The target is a DUF982 domain-containing protein from an unclassified Mesorhizobium.

Target sequence: MTALRRFERPVVVRVGRHSTERIVFDVNEAANILLRDLHRQTERRRVAMDACLQVLRGEAHPPAARRAFVAAALEPKILRSD

Starting minibinder sequence: DEERKRDAQLIAELEFDRAVYSALDEFEEEARRSGISESISEAFRRFLEKPRRRFYRYMERLARSGSASAPLSAARAAIAVLRALLEFFIRFLQ

The predicted pose of the binder on its target:
């Protein structure tokens, strides 16, 4: 179950006012960050959210969502490790 | 079961946010067609900020107390309201 949503490698980001480090292991965590911690409504954010939605619906697999999430995290410069 | 409720919450939230993006794009396009400044599009975006936050908080509460379908139903209703607001404001531009 959870393996169907897990990233092959975790993504590390820093989010929030205090730049809190978050280690992102799966699509569910990525979606939450996109919804709650990335506030600018950019095309990369939209693409990443759509990719996560497709995985949650069983229509796609995690690698594409991981790549889209990484691209979205680079835009506000919160990506620490991928 | 608990996992299904969490997935439904995320799906509902993502679908609502997609609808917000669509509404903002449509409003911006209509403002451009009407020759109105970018500031009206930004005002619409800011107007939607509070309803968006209230929706996400509502989703969190629903996921704890309802069936797996409750978040999806709530999102559909919220999207319908959003579309009605968009239509109302577009007519104001005209």
């Amino acid at each position: 179950m959870t393996a169907l949503r897990r990233f092959e490698r975790p993504v590390v980001v820093r989010v929030g006012r205090h730049s809190t480090e978050r280690i992102v292991f799966d699509v569910n965590e990525a979606a939450n960050i996109l919804l709650r911690d990335l506030h600018r409504q950019t095309e990369r954010r939209r693409v990443a959210m759509d990719a996560c939605l497709q995985v949650l619906r069983g229509e796609a697999h995690p690698p594409a969502a991981r790549r889209a999430f990484v691209a979205a995290a680079l835009e506000p410069k919160i990506l620490r490790s991928d | 079961d608990e996992e299904r409720k969490r997935d439904a919450q995320l799906i509902a939230e993502l679908e609502f946010d997609r609808a917000v993006y669509s509404a903002l794009d449509e409003f911006e396009e209509e403002a451009r067609r009407s020759g109105i400044s970018e500031s009206i599009s930004e005002a619409f975006r800011r107007f939607l900020e509070k309803p968006r936050r209230r929706f996400y908080r509502y989703m969190e509460r629903l996921a704890r107390s309802g069936s797996a379908s409750a978040p999806l139903s709530a999102a559909r209703a919220a999207i319908a309201v959003l579309r009605a607001l968009l239509e109302f404001f577009i007519r104001f531009l005209q």

All structures here were predicted, and every judgment of binding was computed from those models rather than measured.

## Trial 1: I11L and E60Y

In the binder's first helix, I11 rested against the target's L53 and L56; in its second, E60 formed a salt bridge with target R36. Together, I11L and E60Y were predicted to destabilize the complex. L11 only grazed the leucines, and Y60 found no lasting partner. Leucine branches differently from isoleucine and may have fitted less snugly, but neither mutation was tested alone. The starting sequence remained the working design.

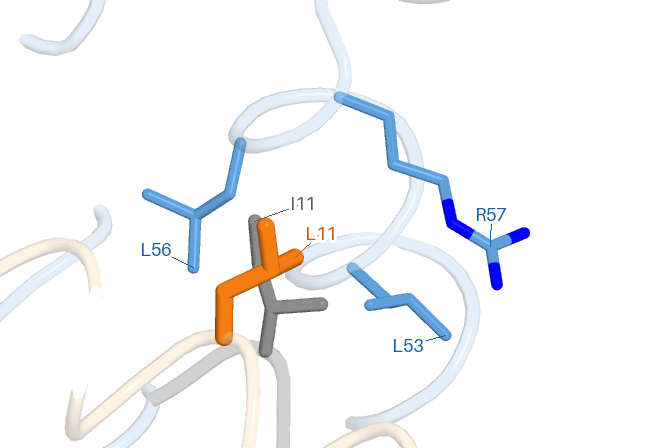
I11L beside target L53, L56 and R57, with the old side chain in gray, the new one in orange and target residues in blue. Here and below, any dashes link polar atoms that lie close in one sampled model; the text counts only contacts that most of the models share.

## Trial 2: D7A and Y21W

Both mutations fell in the first helix. D7 made a salt bridge with target R5 and a hydrogen bond to N28, while Y21 lay against target Q41 and R46 and hydrogen-bonded to R45. The pair came out level in the prediction and was not kept. A7 could make neither polar contact, while W21 leaned on Q41 and hydrogen-bonded to it. Binder L14 also reached target C52, so new contacts may have offset the losses.

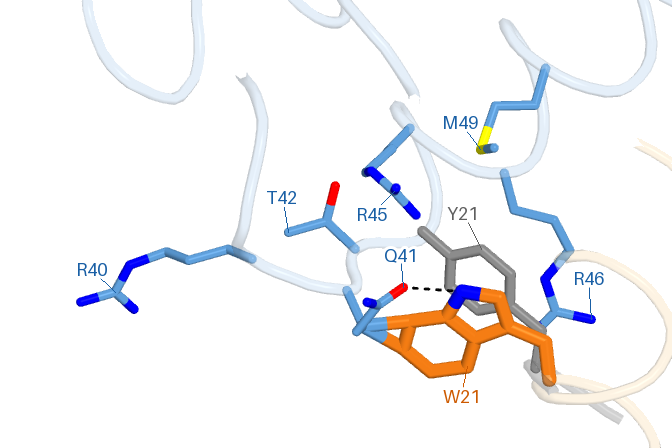
Y21W near target Q41, R45 and R46.

## Trial 3: L10F and E13L

Binder L10 sat against target N28 and L56. One helical turn along, E13 touched target L35 and paired with R36. With L10F and E13L, the modelled interface deteriorated, and both were dropped. F10 lay across N28, A31, N32 and L35 but left L56, while L13 kept L35 and lost the salt bridge. Either the displaced packing or the missing charge could have been responsible.

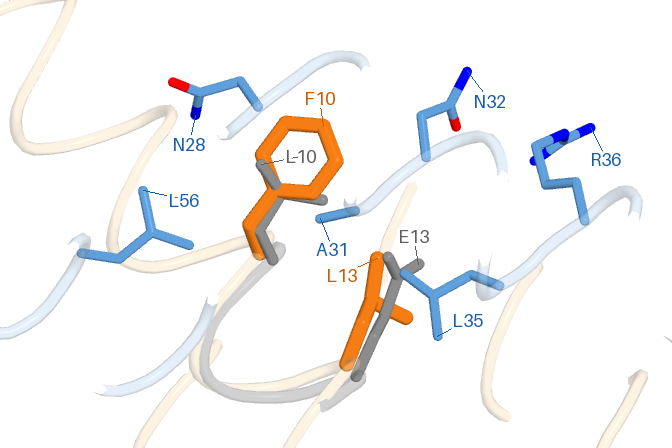
L10F and E13L among target N28, N32, L35, R36 and L56.

## Trial 4: E49A

E49, in the binder's second helix, had no persistent contact with the target. Trimming it to alanine left the predicted stability of the complex about the same. A49 made no contact either, as suited a position outside the interface, and the working design was unchanged.

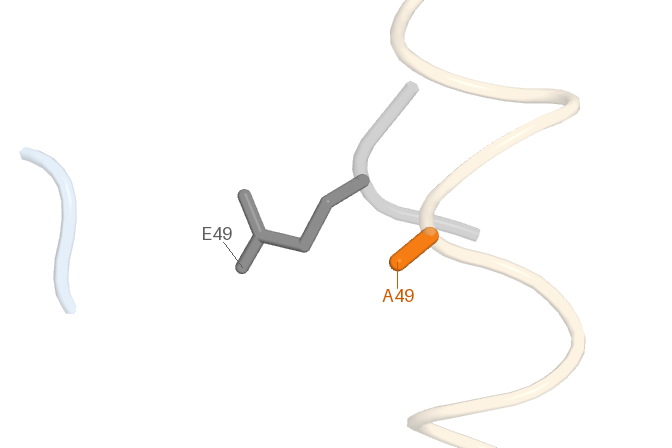
E49A, with no target residue near enough to be drawn.

## Trial 5: E3D

Near the binder's N-terminus, E3 brushed the target's M1 and T2. E3D, which kept the charge on a shorter side chain, performed comparably in silico and was not adopted. D3 brushed the same residues. Elsewhere, binder E60 lost its salt bridge with target R36, suggesting that this bridge contributed little.

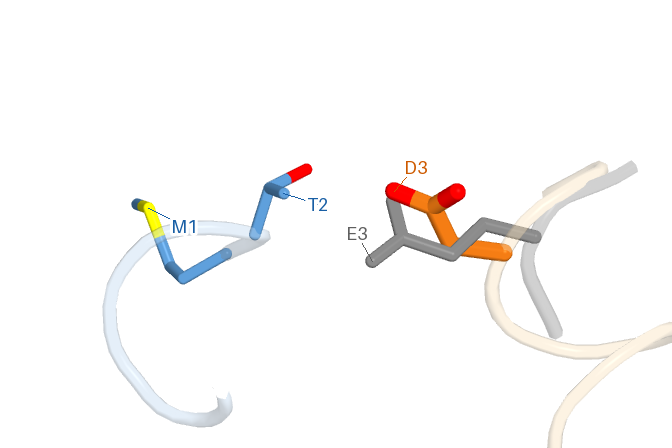
E3D next to target M1 and T2.

## Trial 6: D7E

This mutation lengthened the binder acid that engaged target R5 and N28. The modelled interface neither improved nor deteriorated, so D7 stayed. E7 reproduced both the salt bridge and the hydrogen bond, and the site apparently had room for either acid.

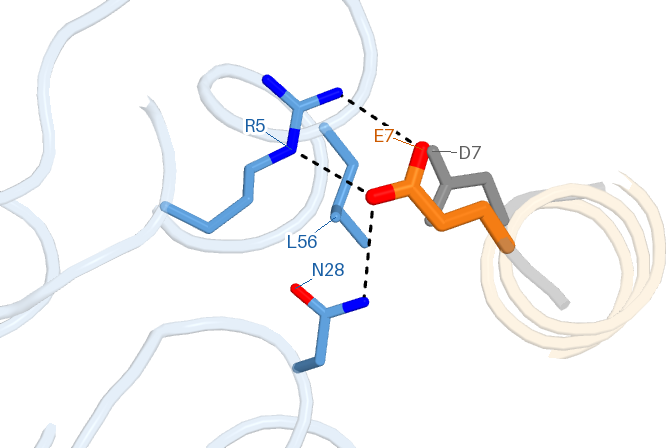
D7E with target R5, N28 and L56.

## Trial 7: R18N

R18, in the binder's first helix, formed a salt bridge with target D50 but also lay near the like charge of target R57. R18N came out neither ahead nor behind in the prediction and was set aside. The small, neutral N18 merely skimmed target R46. Removing an attraction and a repulsion together may have roughly cancelled out.

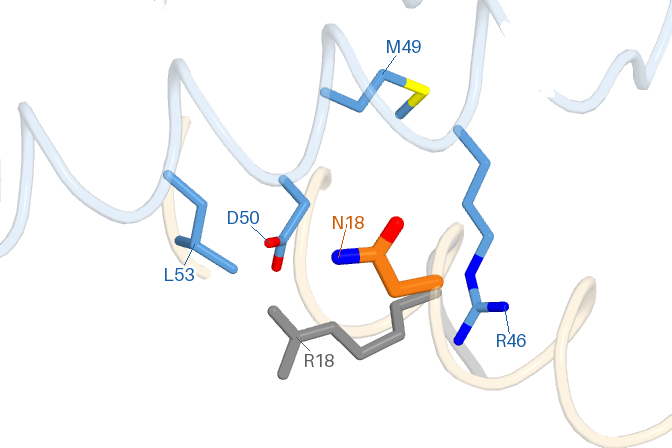
R18N near target R46, M49, D50 and L53.

## Trial 8: Y21R and E60D

Y21R replaced the binder ring that contacted target Q41, R45 and R46, and E60D shortened the acid paired with target R36. The variant was on a par with the working design in silico and was not retained. D60 preserved the salt bridge. R21 lay along R46, bringing its positive charge close to both target arginines, and the contacts did not explain why this went unpenalized.

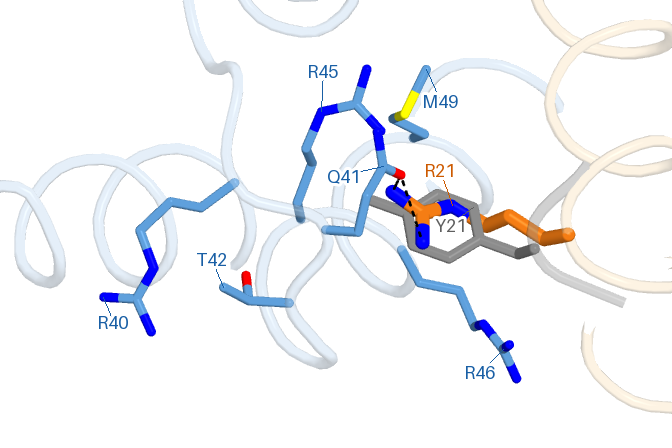
Y21R facing target Q41, R45 and R46.

## Trial 9: E3F and L10V

Binder E3 had only a glancing contact with target M1 and T2, whereas L10 nestled against N28 and L56. E3F with L10V was predicted to leave the complex about as stable as before, and neither was carried forward. F3 settled on T2, and V10 held L56 while losing N28. Unlike the phenylalanine of trial 3, valine preserved the L56 contact, which may have been the more useful one.

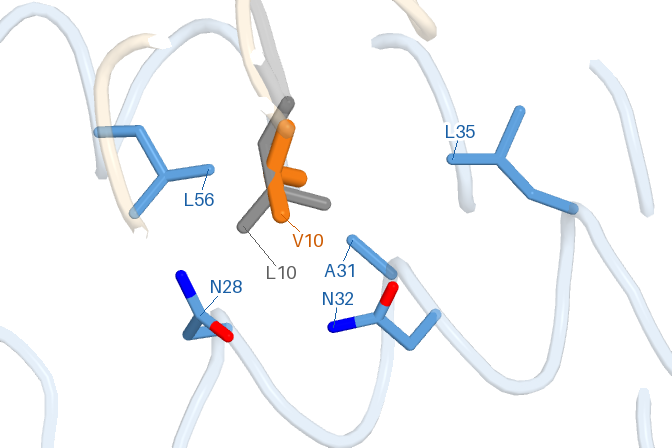
L10V with target N28, L35 and L56.

## Trial 10: Y21H

Here binder Y21, which met target Q41, R45 and R46, was exchanged for a smaller, more polar ring. The prediction showed no clear difference, and tyrosine remained. H21 rested on Q41 and hydrogen-bonded to it, much as tryptophan had. Binder Y56 and E60 lost their respective contacts with target L35 and R36 at no evident cost.

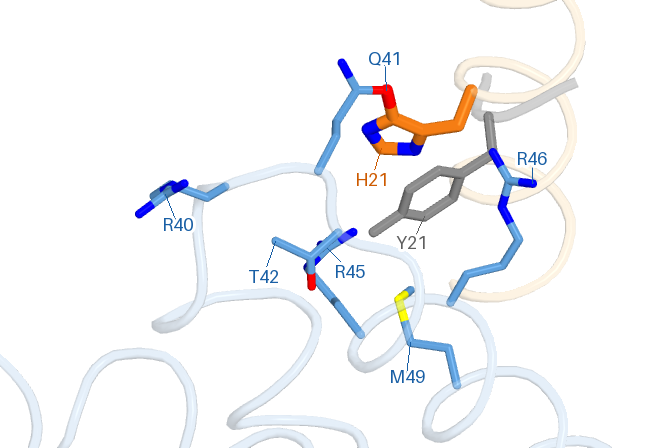
Y21H beside target Q41, T42, R45 and R46.

## Trial 11: Y21S and E60D

Y21S removed the binder's ring from target Q41, R45 and R46 altogether, and E60D again shortened the partner of target R36. The modelled interface held steady, and the working design stood. S21 had no stable contact, and D60 hardly reached R36. With tryptophan, arginine, histidine and serine all tolerated, position 21 seemed to matter less than its contacts implied.

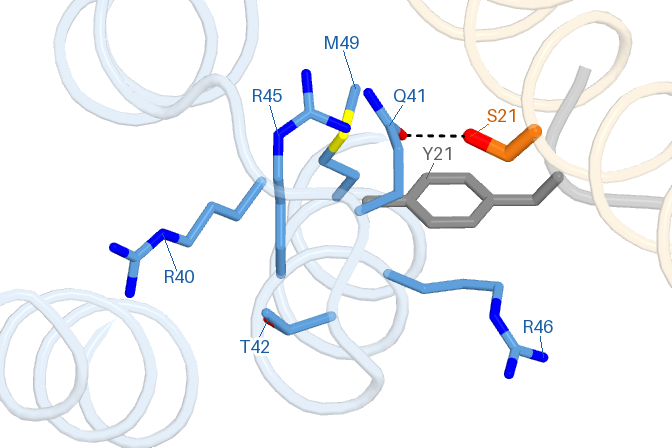
Y21S near target Q41, R45 and R46.

## Trial 12: R45H

The binder's own R45, in its second helix, lightly touched target Q41. R45H made no appreciable difference in silico and was not kept. H45 had no regular contact with the target, so the arginine's touch had probably been worth little.

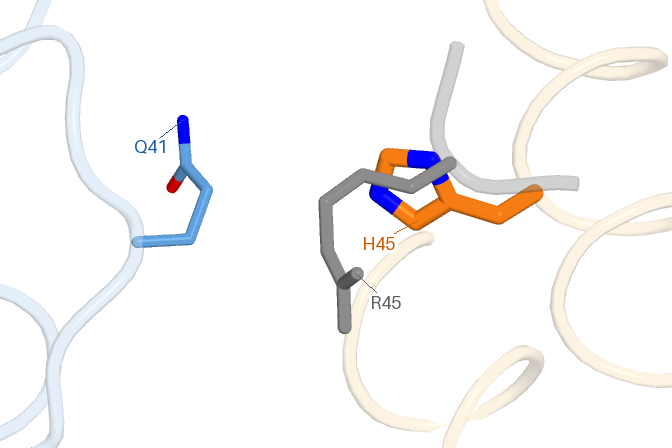
Binder R45H near target Q41.

## Trial 13: I11V and D17N

Binder I11 covered target L53 and L56, and D17, further along the first helix, lay against target M49 and formed a salt bridge with target R45. The double mutant tied with the working design in the prediction and did not replace it. V11, β-branched like isoleucine, maintained the packing that leucine had loosened. N17 stayed on M49 without the salt bridge, hinting that this charge was dispensable.

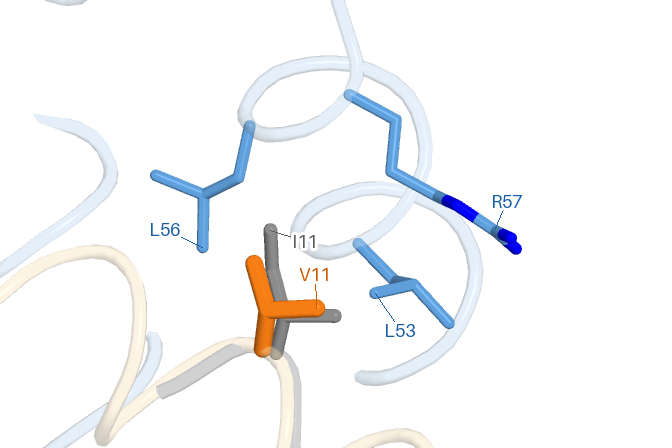
I11V against target L53, L56 and R57.

## Trial 14: L24H

L24, in the binder's first helix, made only fleeting contact with Q41 in a target loop. L24H was predicted to stabilize the complex and became part of the working design. H24 hydrogen-bonded to Q41. A glutamine amide offers a donor and an acceptor that leucine's side chain cannot use, so the polar partnership was a plausible source of the gain.

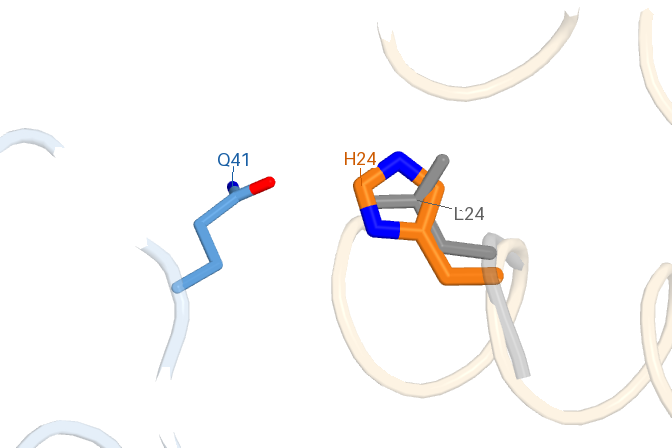
L24H beside target Q41.

## Trial 15: D25R

In the new working design, binder D25 formed a salt bridge with target R46. Reversing its charge with D25R left the modelled interface about as good as before, and D25 was retained. R25 made no durable contact, and binder H24 lost its bond to Q41. Binder Y21 traded hydrogen bonds with target T42 and R45 for one with E43, which may have partly compensated.

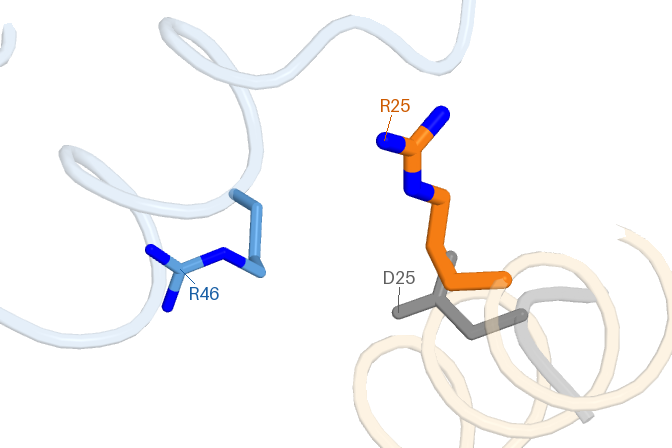
D25R near target R46.

## Trial 16: R18Y and R45H

R18Y replaced the binder arginine that paired with target D50 and lay near R57, while R45H altered the one that grazed target Q41. The combination underperformed by a wide margin in silico and was discarded. Y18 lay against target R46, and H45 had no steady partner. Binder Y21 again switched its hydrogen bonding to target E43, and H24 let go of Q41.

Since R45H alone had been neutral, although before L24H, suspicion fell on tyrosine. Losing the D50 bridge had been tolerated in R18N, and similar rearrangements in D25R, so a poor fit of the bulky ring was the likelier cause.

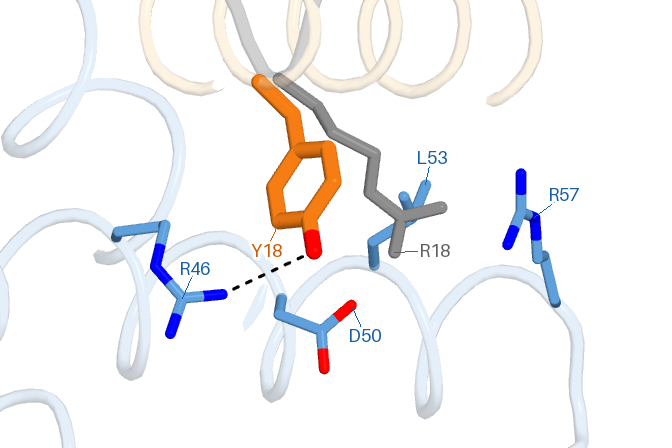
R18Y among target R46, D50, L53 and R57.

## Trial 17: D17G and R76E

Binder D17 touched target L35 and M49 and paired with target R45; R76, in the third helix, had no consistent target contact. D17G with R76E came out ahead in the prediction, and both entered the working design. G17 scarcely touched M49, and E76 remained off the interface. Binder Y21 now lay against M49, while H24 lost its bond to Q41.

Removing the aspartate may have let the ring reach M49, or spared a charge from burial beside hydrophobic residues, although D17N had brought no gain in trial 13. R76E might instead have acted through overall charge, and the two effects could not be separated.

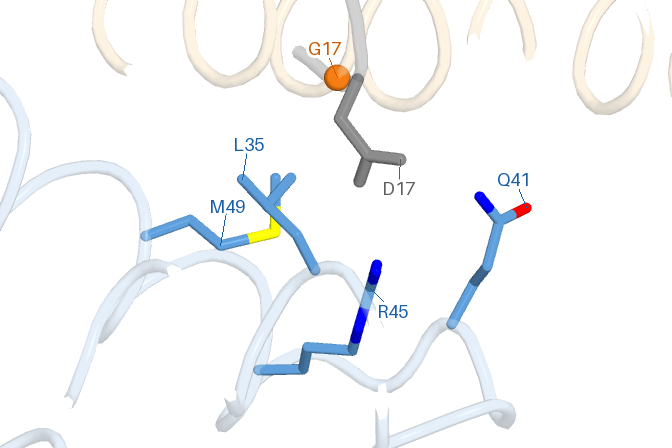
D17G with target L35, Q41, R45 and M49.

## Trial 18: R18L and R52Q

Binder R18 still paired with target D50, and R52, in the second helix, just reached target Q41. With R18L and R52Q the modelled interface improved, and both were carried forward. L18 fitted against target R46, M49 and D50, while Q52 hydrogen-bonded to Q41. Leucine may have supplied nonpolar packing that asparagine lacked, without the bulk of tyrosine. The new hydrogen bond could equally have helped, so the credit belonged to the pair.

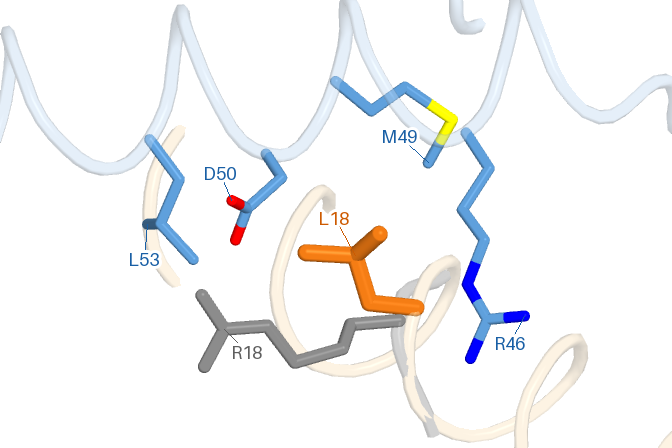
R18L against target R46, M49, D50 and L53.

## Trial 19: D7N

D7N removed the charge from the binder residue that bridged to target R5 and hydrogen-bonded to N28. It matched the working design in silico and was not adopted. N7 only skirted those residues, and binder L10 slipped off target L56. Binder E3 took up a salt bridge with R5, possibly making up for the loss.

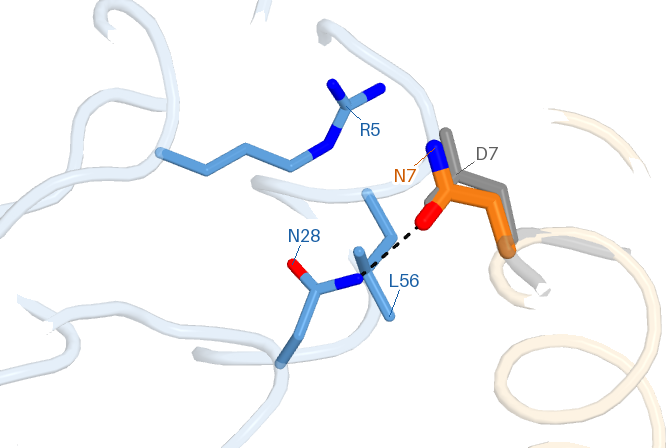
D7N near target R5, N28 and L56.

## What the predictions favored

The best design came from trial 18 and carried D17G, R18L, L24H, R52Q and R76E. It far outperformed the starting design in silico, and its interface was predicted with confidence.

Final sequence: DEERKRDAQLIAELEFGLAVYSAHDEFEEEARRSGISESISEAFRRFLEKPQRRFYRYMERLARSGSASAPLSAAEAAIAVLRALLEFFIRFLQ

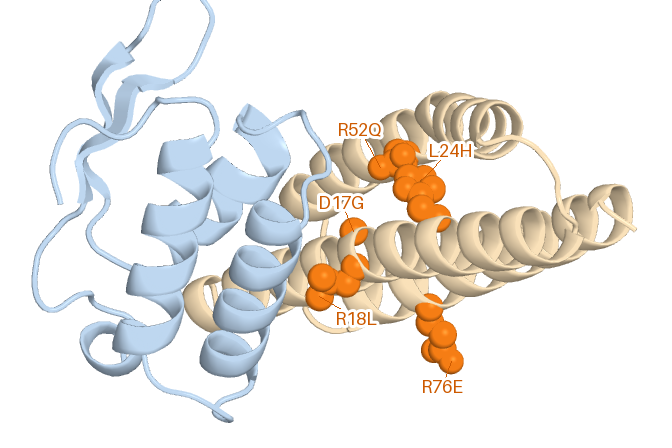
The final complex, with the target in pale blue, the binder in pale orange and side chains that differ from the start as orange spheres.

The binder's first helix carried most of the modelled interface. Its L10, I11, L14 and L18 covered a largely hydrophobic target surface that included L35, M49, C52, L53 and L56, with binder Y56 adding contact to L35. Here the predictions favored small to medium aliphatic side chains: leucine or valine at 10, isoleucine or valine at 11, and leucine at 18. Glycine at 17, introduced with glutamate at 76, also suited them.

Around this core, binder D7, E13, E15 and D25 paired with target R5, R36, R57 and R46, respectively. The acids at 7 and 25 were replaceable, and L14, E15 and Y56 were never varied. Near target Q41, the predictions favored neutral hydrogen-bonding side chains, histidine at 24 and glutamine at 52, although the histidine's bond did not persist. Position 21 accepted very different residues.

The clearest thing to avoid was tyrosine at 18. The pairs L10F with E13L and I11L with E60Y were also disfavored. Overall, the predictions favored a close hydrophobic fit with polar partners at its edge, and depended little on several of the original salt bridges.